# Side-chain replacements in a minibinder against Arsenophonus lysozyme

Target, lysozyme from Arsenophonus: MKIPKKILMAMGGSALFLASNMITHFEGLRLKPYFDGGGVLSVCYGHTGKDIERNRTYTQKDCDKWLDDDLKAVKRYVDPLVKVNINTLTQAALYSFAYNVGVGNFAKSTLLKKLNANDRKGACDEMKRWVYVEGRKWKGLMTRREIESVICCGDLTHLS

Starting 64-residue minibinder: ESGNSEDELIDMERTRKFAIAFLRLLSDSELGRKGVEEVEKAKNPEEVMEALREFLRLLMKALQ

Backbone model:
């Protein structure tokens, strides 16, 4: 069995490409602004910020641009914080995670501390703890964290 | 939630749909096709996750 180089290039074209596909799946698409579980005004693929016009219906193009810009911002914040070599799949999982929890929370996380201590398995497992909003556990976050954790280090055999 | 309980635990259908889409994104080879078959046979989210883990393990091994 052989994996063509073209497929590897598409997958590894960037961790951004993989993360954007993860995020579009997890966030879904909402063309009209809404309030998320934490009361934060959101739109599109989970975009937040002062640039949201509450009563406006946005276009697919608006949403795609915001996702691209937001994810590039996540990459710019996350990459300098990671002090160890990680593969493209782990990188994509970190971007998807940091996109959702915020780069500030990522920067202060036990996850990042474990990752930088070369404990990738422990770091990936820390993702599963991030399932609360205002003290309440959210079912959608549980599903997302399990998937993100698997992508983060699912290539490792689960040995005891 | 007396209403819809689709999101109460790990959502099986969301997990399956994600896994199939992600497998297809990563590989159109025999490895990817076998991964999709295992996800389609899965009976619960844990089996979907295991199929995804095994695919990722084999993919990363093949890339070495």
């Amino acid at each position: 069995m052989k994996i063509p180089k073209k497929i590897l290039m598409a997958m590894g074209g960037s961790a951004l490409f993989l993360a954007s596909n993860m995020i579009t799946h997890f966030e879904g698409l909402r063309l009209k602004p809404y309030f998320d579980g934490g009361g934060v005004l959101s739109v599109c693929y989970g975009h937040t910020g002062k640039d949201i016009e509450r009563n406006r219906t946005y276009t697919q193009k608006d949403c795609d641009k915001w996702l691209d810009d937001d994810l590039k911002a996540v990459k710019r914040y996350v990459d300098p914080l990671v002090k160890v070599n990680i593969n493209t799949l782990t990188q994509a999982a970190l971007y998807s995670f940091a996109y959702n929890v915020g780069v500030g929370n990522f920067a202060k996380s036990t996850l990042l501390k474990k990752l930088n201590a070369n404990d990738r398995k422990g770091a990936c497992d820390e993702m599963k703890r991030w399932v609360y909003v205002e003290g309440r556990k959210w079912k959608g976050l549980m599903t997302r964290r399990e998937i993100e954790s698997v992508i983060c280090c699912g290539d490792l055999t689960h040995l005891s | 939630e007396s209403g819809n309980s689709e999101d109460e635990l790990i959502d099986m259908e969301r997990t399956r749909k994600f896994a199939i889409a992600f497998l297809r994104l990563l590989s159109d080879s025999e490895l990817g096709r076998k991964g999709v078959e295992e996800v389609e046979k899965a009976k619960n989210p844990e089996e979907v996750m295991e199929a995804l883990r095994e695919f990722l393990r084999l993919l990363m091994k093949a890339l070495q």

The site was a largely helical surface of the target, where nonpolar residues such as L18, M22, F26, L89, I147, V150 and I151 were accompanied by polar ones, including H25, T143, E146 and D155. The binder met it mainly with helices 1 and 3. All structures and outcomes described here were computed from models of the interface, and none was measured. Each mutant was made from and compared with the best design so far, called the template.

## Helix 1 and the start of helix 2

The first mutant combined F18L in helix 1 with M49L in helix 3. Binder F18 had rested against target M22, H25, F26, I147 and I151, and M49 against target E146, I147 and V150. Predicted binding was greatly diminished. The binder could not be placed reliably, and the two effects could not be separated.

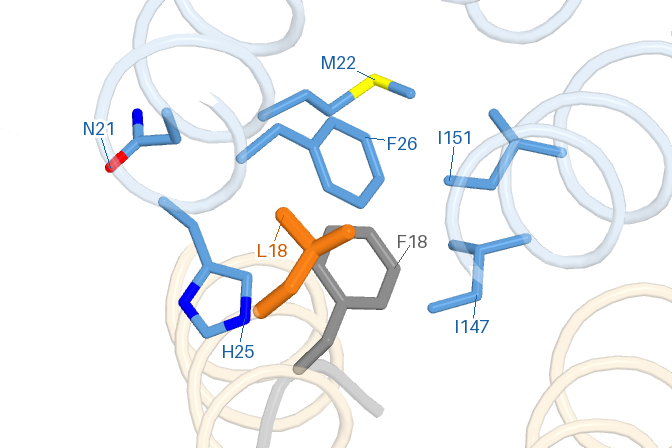
Binder F18L near target M22, H25, F26, I147 and I151, with the old side chain in gray, the new one in orange and target residues in blue. These views use one predicted model apiece and draw its polar contacts as dashes; the description keeps to bonds found in a majority of the models.

Binder L31, in helix 2, had no consistent target contact. Binding was modelled for L31M, which hurt it. The methionine only grazed target I7, so the contacts did not explain the loss.

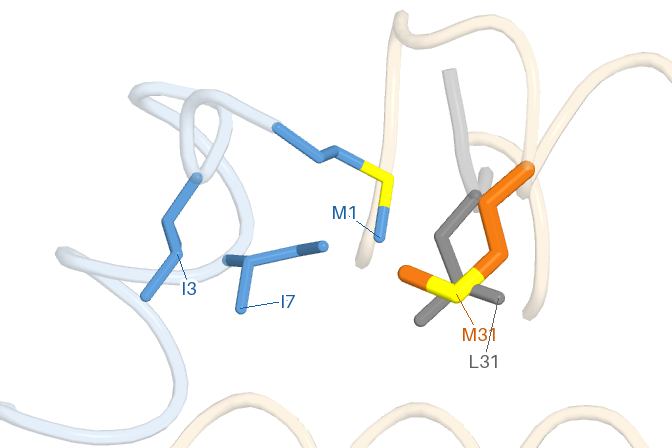
Binder L31M near target M1, I3 and I7.

F18L alone removed the ring that lay among target M22, H25, F26, I147 and I151. The predicted result was a large loss in affinity. No dependable pose emerged, suggesting that the smaller leucine could not fill this aromatic and aliphatic pocket. F18L was thus sufficient for a loss like that of the first mutant.

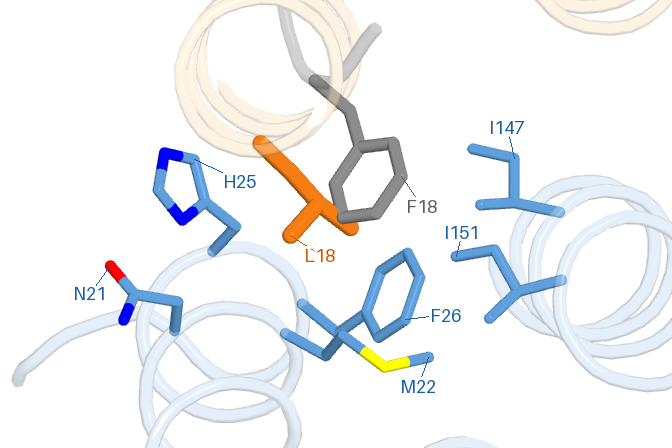
Binder F18L beside target N21, M22, H25, F26, I147 and I151.

With F18T introduced at the same pocket, computed affinity fell sharply. The binding mode was again uncertain. Threonine probably left much of the pocket empty while bringing a hydroxyl into mostly nonpolar surroundings.

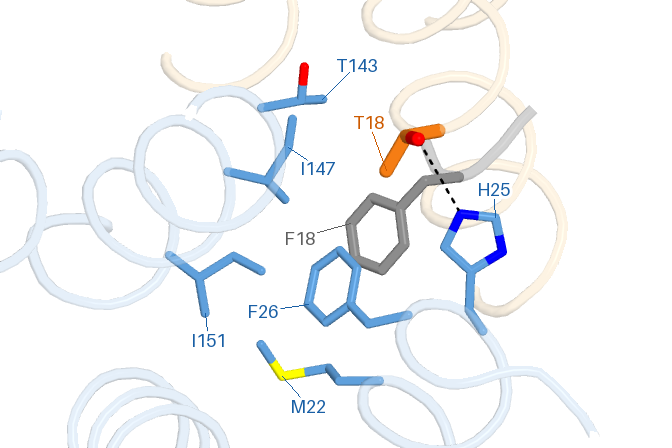
Binder F18T among target M22, H25, F26, T143, I147 and I151.

L26V shortened a helix 1 side chain that had touched target L89. This variant was predicted to be a worse binder than the template. Its position on the target was unresolved, but valine's shorter reach or its lower tendency to form helices could have been responsible.

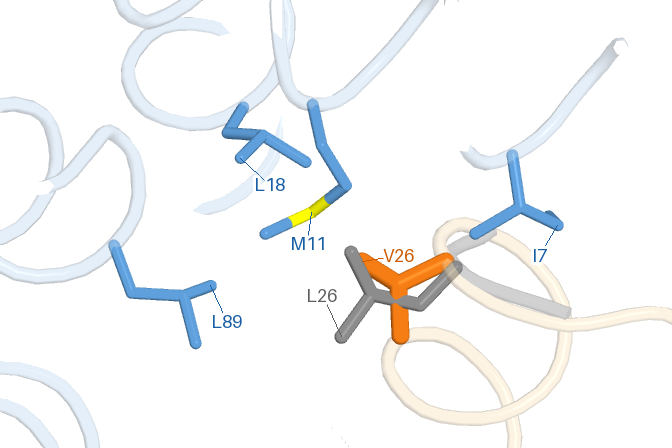
Binder L26V near target I7, M11, L18 and L89.

## Helix 3 and the surface around target V150

M49N and R57H were combined in helix 3, where M49 had covered target E146, I147 and V150, and R57 had only brushed target G154, D155 and T157. With both made, binding was expected to be far poorer. No reliable complex was obtained. Losing nonpolar cover at position 49 was a plausible cause, although neither replacement was isolated.

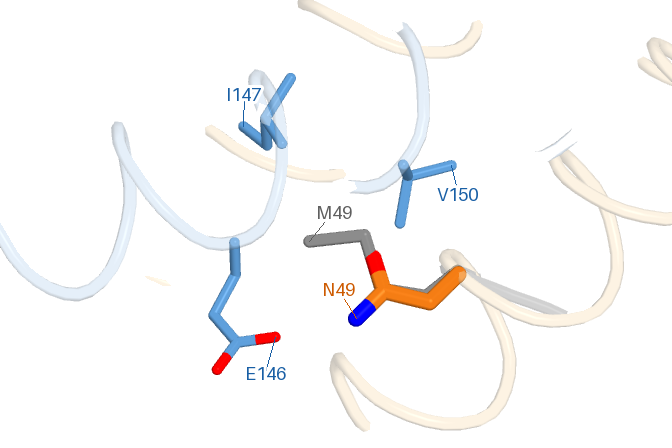
Binder M49N, overlaid on the template's pose, with target E146, I147 and V150.

Another helix 3 mutant carried L56R and L63T. Binder L56 had contacted target L89, V150 and G154, and L63 had contacted target M11. Computed binding was strongly diminished, and the binder found no well-defined position. A charge on a hydrophobic patch and a shorter, more polar residue at the helix end could each have contributed.

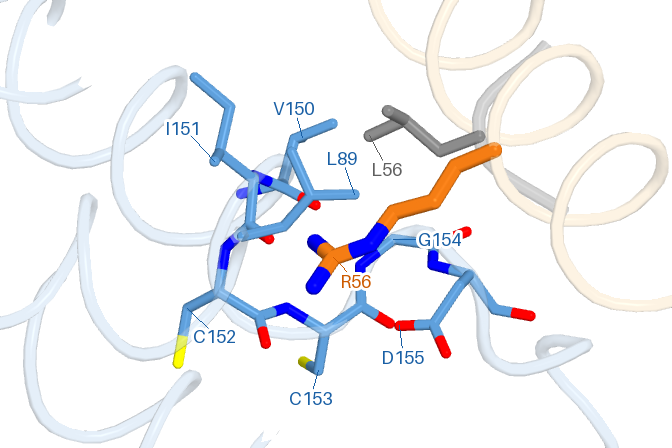
Binder L56R, overlaid on the template's pose, with target L89, V150, I151 and G154.

L9I altered a helix 1 residue in marginal contact with target K139 and T143, while L56G removed the side chain lying on target L89, V150 and G154. Binding was modelled for the pair, which hurt it severely. The pose was uncertain. Glycine offers no side-chain packing and tends to destabilize helices, making L56G the likelier, though unproven, cause.

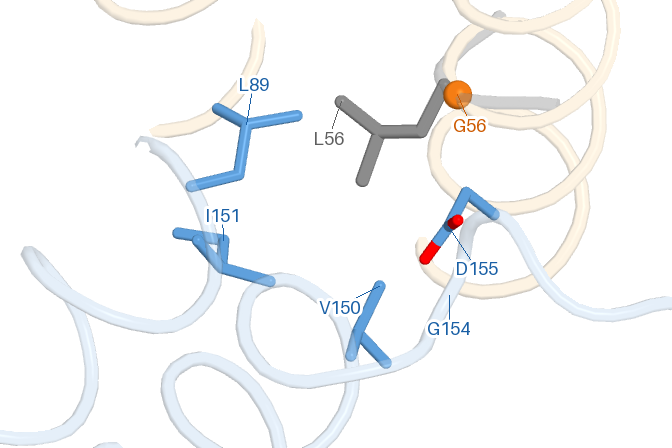
Binder L56G, overlaid on the template's pose, with target L89, V150, I151 and G154.

## The polar edges and the central pocket

D11E in helix 1 was paired with M60N in helix 3. Binder D11 had made a backbone hydrogen bond to target T143, and M60 had lain against target N87, L89 and D155. The prediction was a gain in affinity, and this mutant became the template.

Binder E11 reached target K139 and hydrogen-bonded to T143. Binder N60 sat against target D155 and L156 and hydrogen-bonded to both the backbone and side chain of T157, while binder L56 lost contact with target G154. Glutamate's extra reach and an amide suited to the loop's exposed polar groups may both have helped.

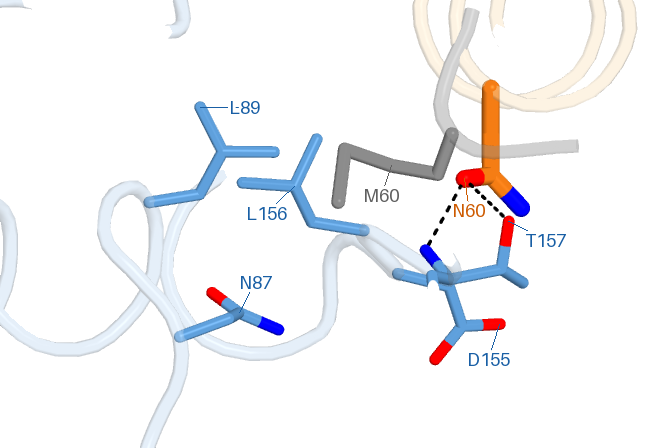
Binder M60N with target N87, L89, D155, L156 and T157.

F18V replaced the ring held by target M22, H25, F26, I147 and I151. With it introduced, predicted affinity fell steeply. No convincing pose remained, which suggested that hydrophobicity without sufficient size did not satisfy this pocket.

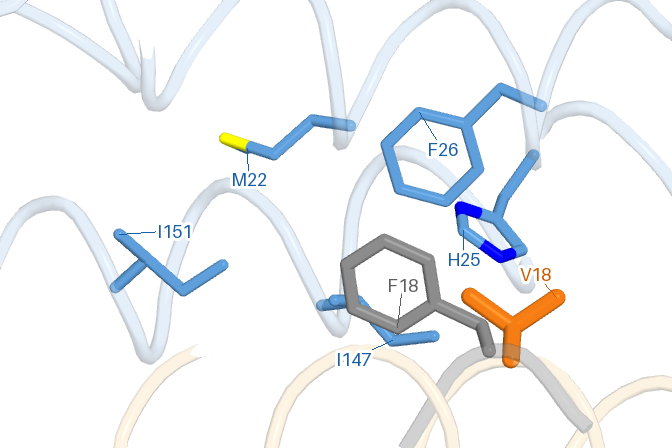
Binder F18V among target M22, H25, F26, I147 and I151.

F18M, in the same pocket, was combined with N4Q, at a loop residue that had skimmed target K139. The variant was modelled as a much worse binder than the template and could not be positioned with confidence. N4Q was not tested separately, but the result agreed with a need for a flat aromatic ring at binder position 18.

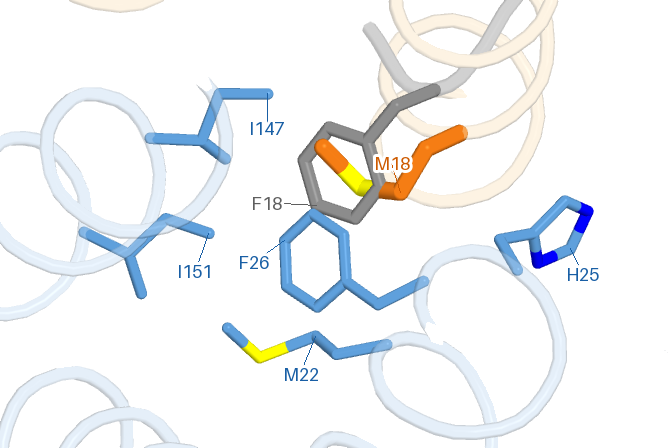
Binder F18M among target M22, H25, F26, I147 and I151.

## The contact faces of helices 1 and 3

M49L was next paired with L58K in helix 3. Binder M49 had rested on target E146, I147 and V150, whereas L58 had no persistent target contact. With both made, binding was expected to be better, and both were carried into the template.

Binder L49 kept the same partners, while binder T15 gained contact with target I147 and binder F22 regained it with target L89. Leucine may have covered the patch with less flexibility than methionine, and lysine may have suited a position away from the interface. Their contributions were not separated.

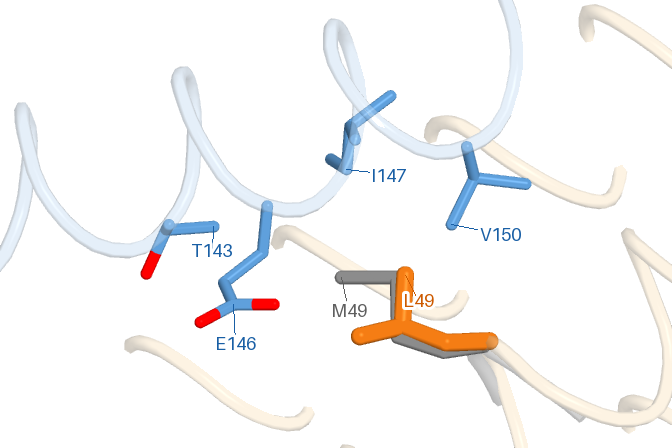
Binder M49L with target T143, E146, I147 and V150.

A helix 1 mutant carried E11W and L26V. Binder E11 had touched target K139 and hydrogen-bonded to T143, while L26 by now only grazed target L18. Predicted binding was greatly diminished, with no trustworthy pose. L26V had already been unfavorable alone, and a bulky tryptophan at a polar contact may have added to the cost.

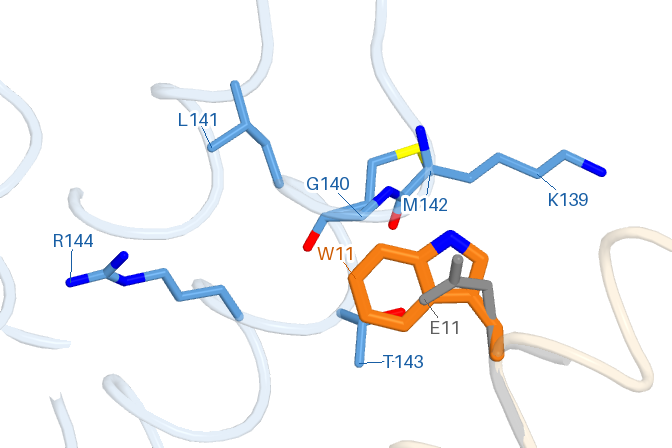
Binder E11W, overlaid on the template's pose, with target K139, G140, M142 and T143.

F22Y changed a helix 1 ring lying against target M22, L89 and I151, and N60S shortened the helix 3 residue engaging target D155, L156 and T157. Binding was computed for the pair, which hurt it badly. The binder's placement was unresolved. A hydroxyl in a nonpolar pocket, lost hydrogen bonds to the loop, or both could account for this.

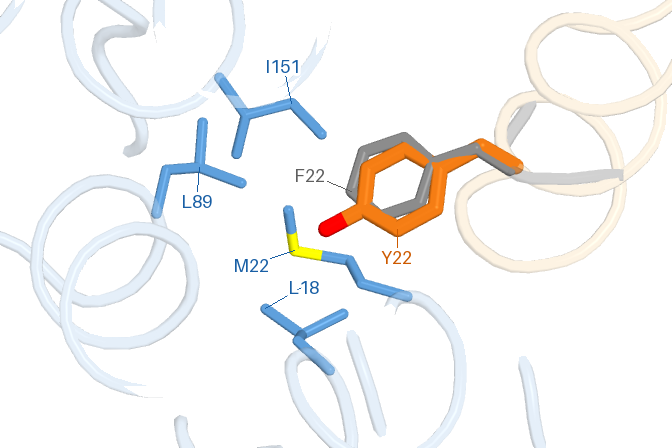
Binder F22Y with target L18, M22, L89 and I151.

## The end of helix 1 and the adjoining loop

D28T changed a binder loop residue that had no stable target contact. The prediction was no real difference in affinity, and the template was retained. The threonine made only glancing contact with target M11, consistent with a peripheral position.

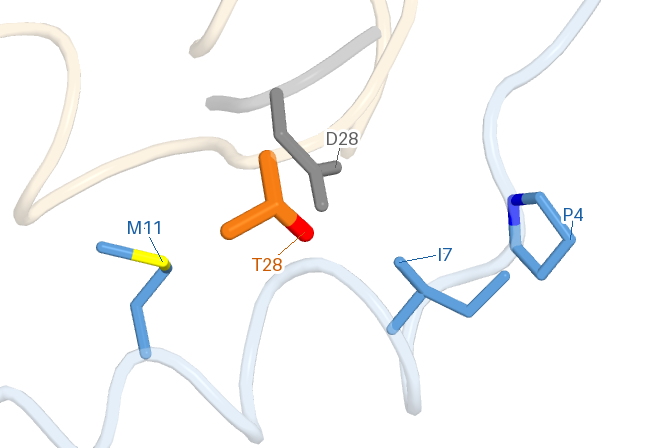
Binder D28T near target P4, I7 and M11.

L25S and S29Q were made together. Binder L25, in helix 1, had leaned on target F17, L18 and N21, and the loop residue S29 had brushed target M1. With these introduced, modelled affinity fell sharply.

Binder S25 scarcely reached target K6 and N21, and Q29 had no lasting contact. Binder E11 and F22 also lost their packing against target K139 and L89, respectively. Removing the leucine may have loosened the wider interface, although S29Q could have contributed.

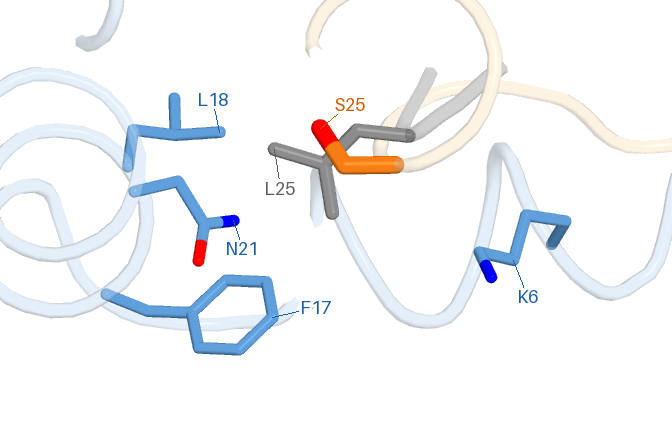
Binder L25S with target K6, F17, L18 and N21.

## The start and middle of helix 3

P45K replaced a proline early in helix 3 that had no regular contact with the target. The variant was predicted to be a better binder than the template and took its place. Binder K45 formed a salt bridge with target E146 and a hydrogen bond to T143, and binder D7 gained a salt bridge with target K139. The long, positive side chain probably helped by complementing the acidic edge of the hydrophobic patch.

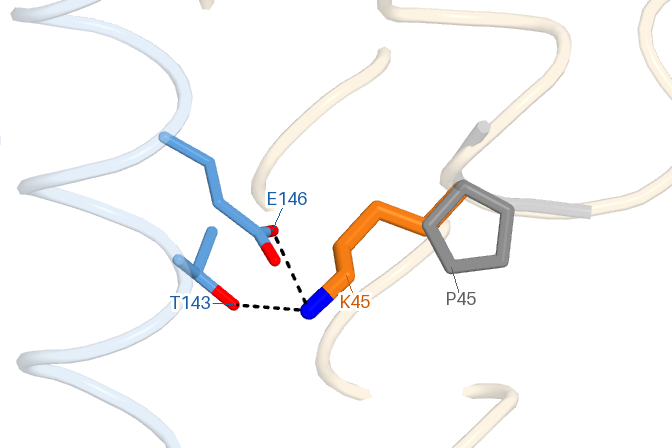
Binder P45K with target T143 and E146.

L52M and L56K altered helix 3 leucines that had contacted target V150 and L89, respectively. With both made, binding was expected to be far poorer. No settled pose was found. Lysine, like arginine and glycine, probably failed to supply nonpolar packing at position 56, although none of these was tested alone.

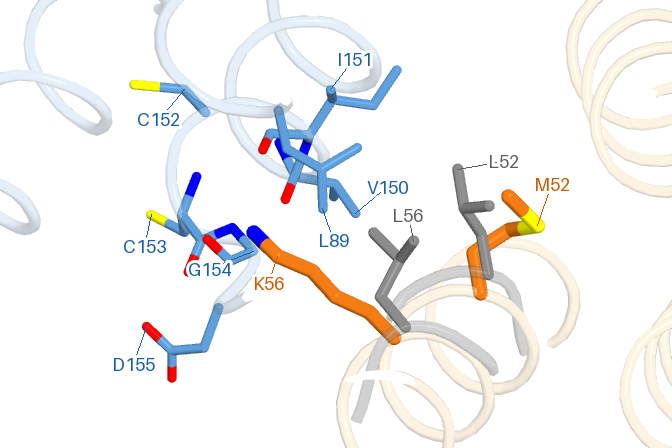
Binder L56K and L52M, overlaid on the template's pose, with target L89, V150, I151 and G154.

## The whole interface

The best design carried D11E, P45K, M49L, L58K and M60N. It was predicted to bind far better than the starting design, and its interface was modelled with confidence.

Final sequence: ESGNSEDELIEMERTRKFAIAFLRLLSDSELGRKGVEEVEKAKNKEEVLEALREFLRKLNKALQ

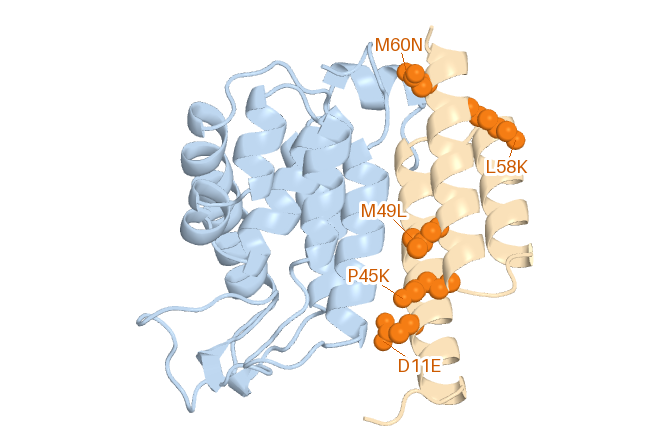
The final complex, with the target in pale blue, the binder in pale orange and side chains that differ from the start as orange spheres.

The predictions favored a hydrophobic center built around binder F18, set against target M22, H25, F26, I147 and I151. Beside it, binder F22 covered target M22, L89 and I151, and binder L25 covered target F17 and N21. On helix 3, leucines at positions 49, 52 and 56 suited the surface formed by target I147, V150 and L89.

At the edges, the predictions favored polar side chains with suitable reach: lysine at binder position 45 for target E146 and T143, glutamate at 11 for target K139 and T143, and asparagine at 60 for the target loop from D155 to T157. Of these, only the lysine was tested on its own.

The models argued most clearly against smaller, nonaromatic residues at binder position 18, and also against valine at 26 and methionine at 31. On the weaker evidence of paired replacements, they disfavored polar substitutes at 22, 25 and 49, a positive charge or glycine at 56, tryptophan at 11 and serine at 60.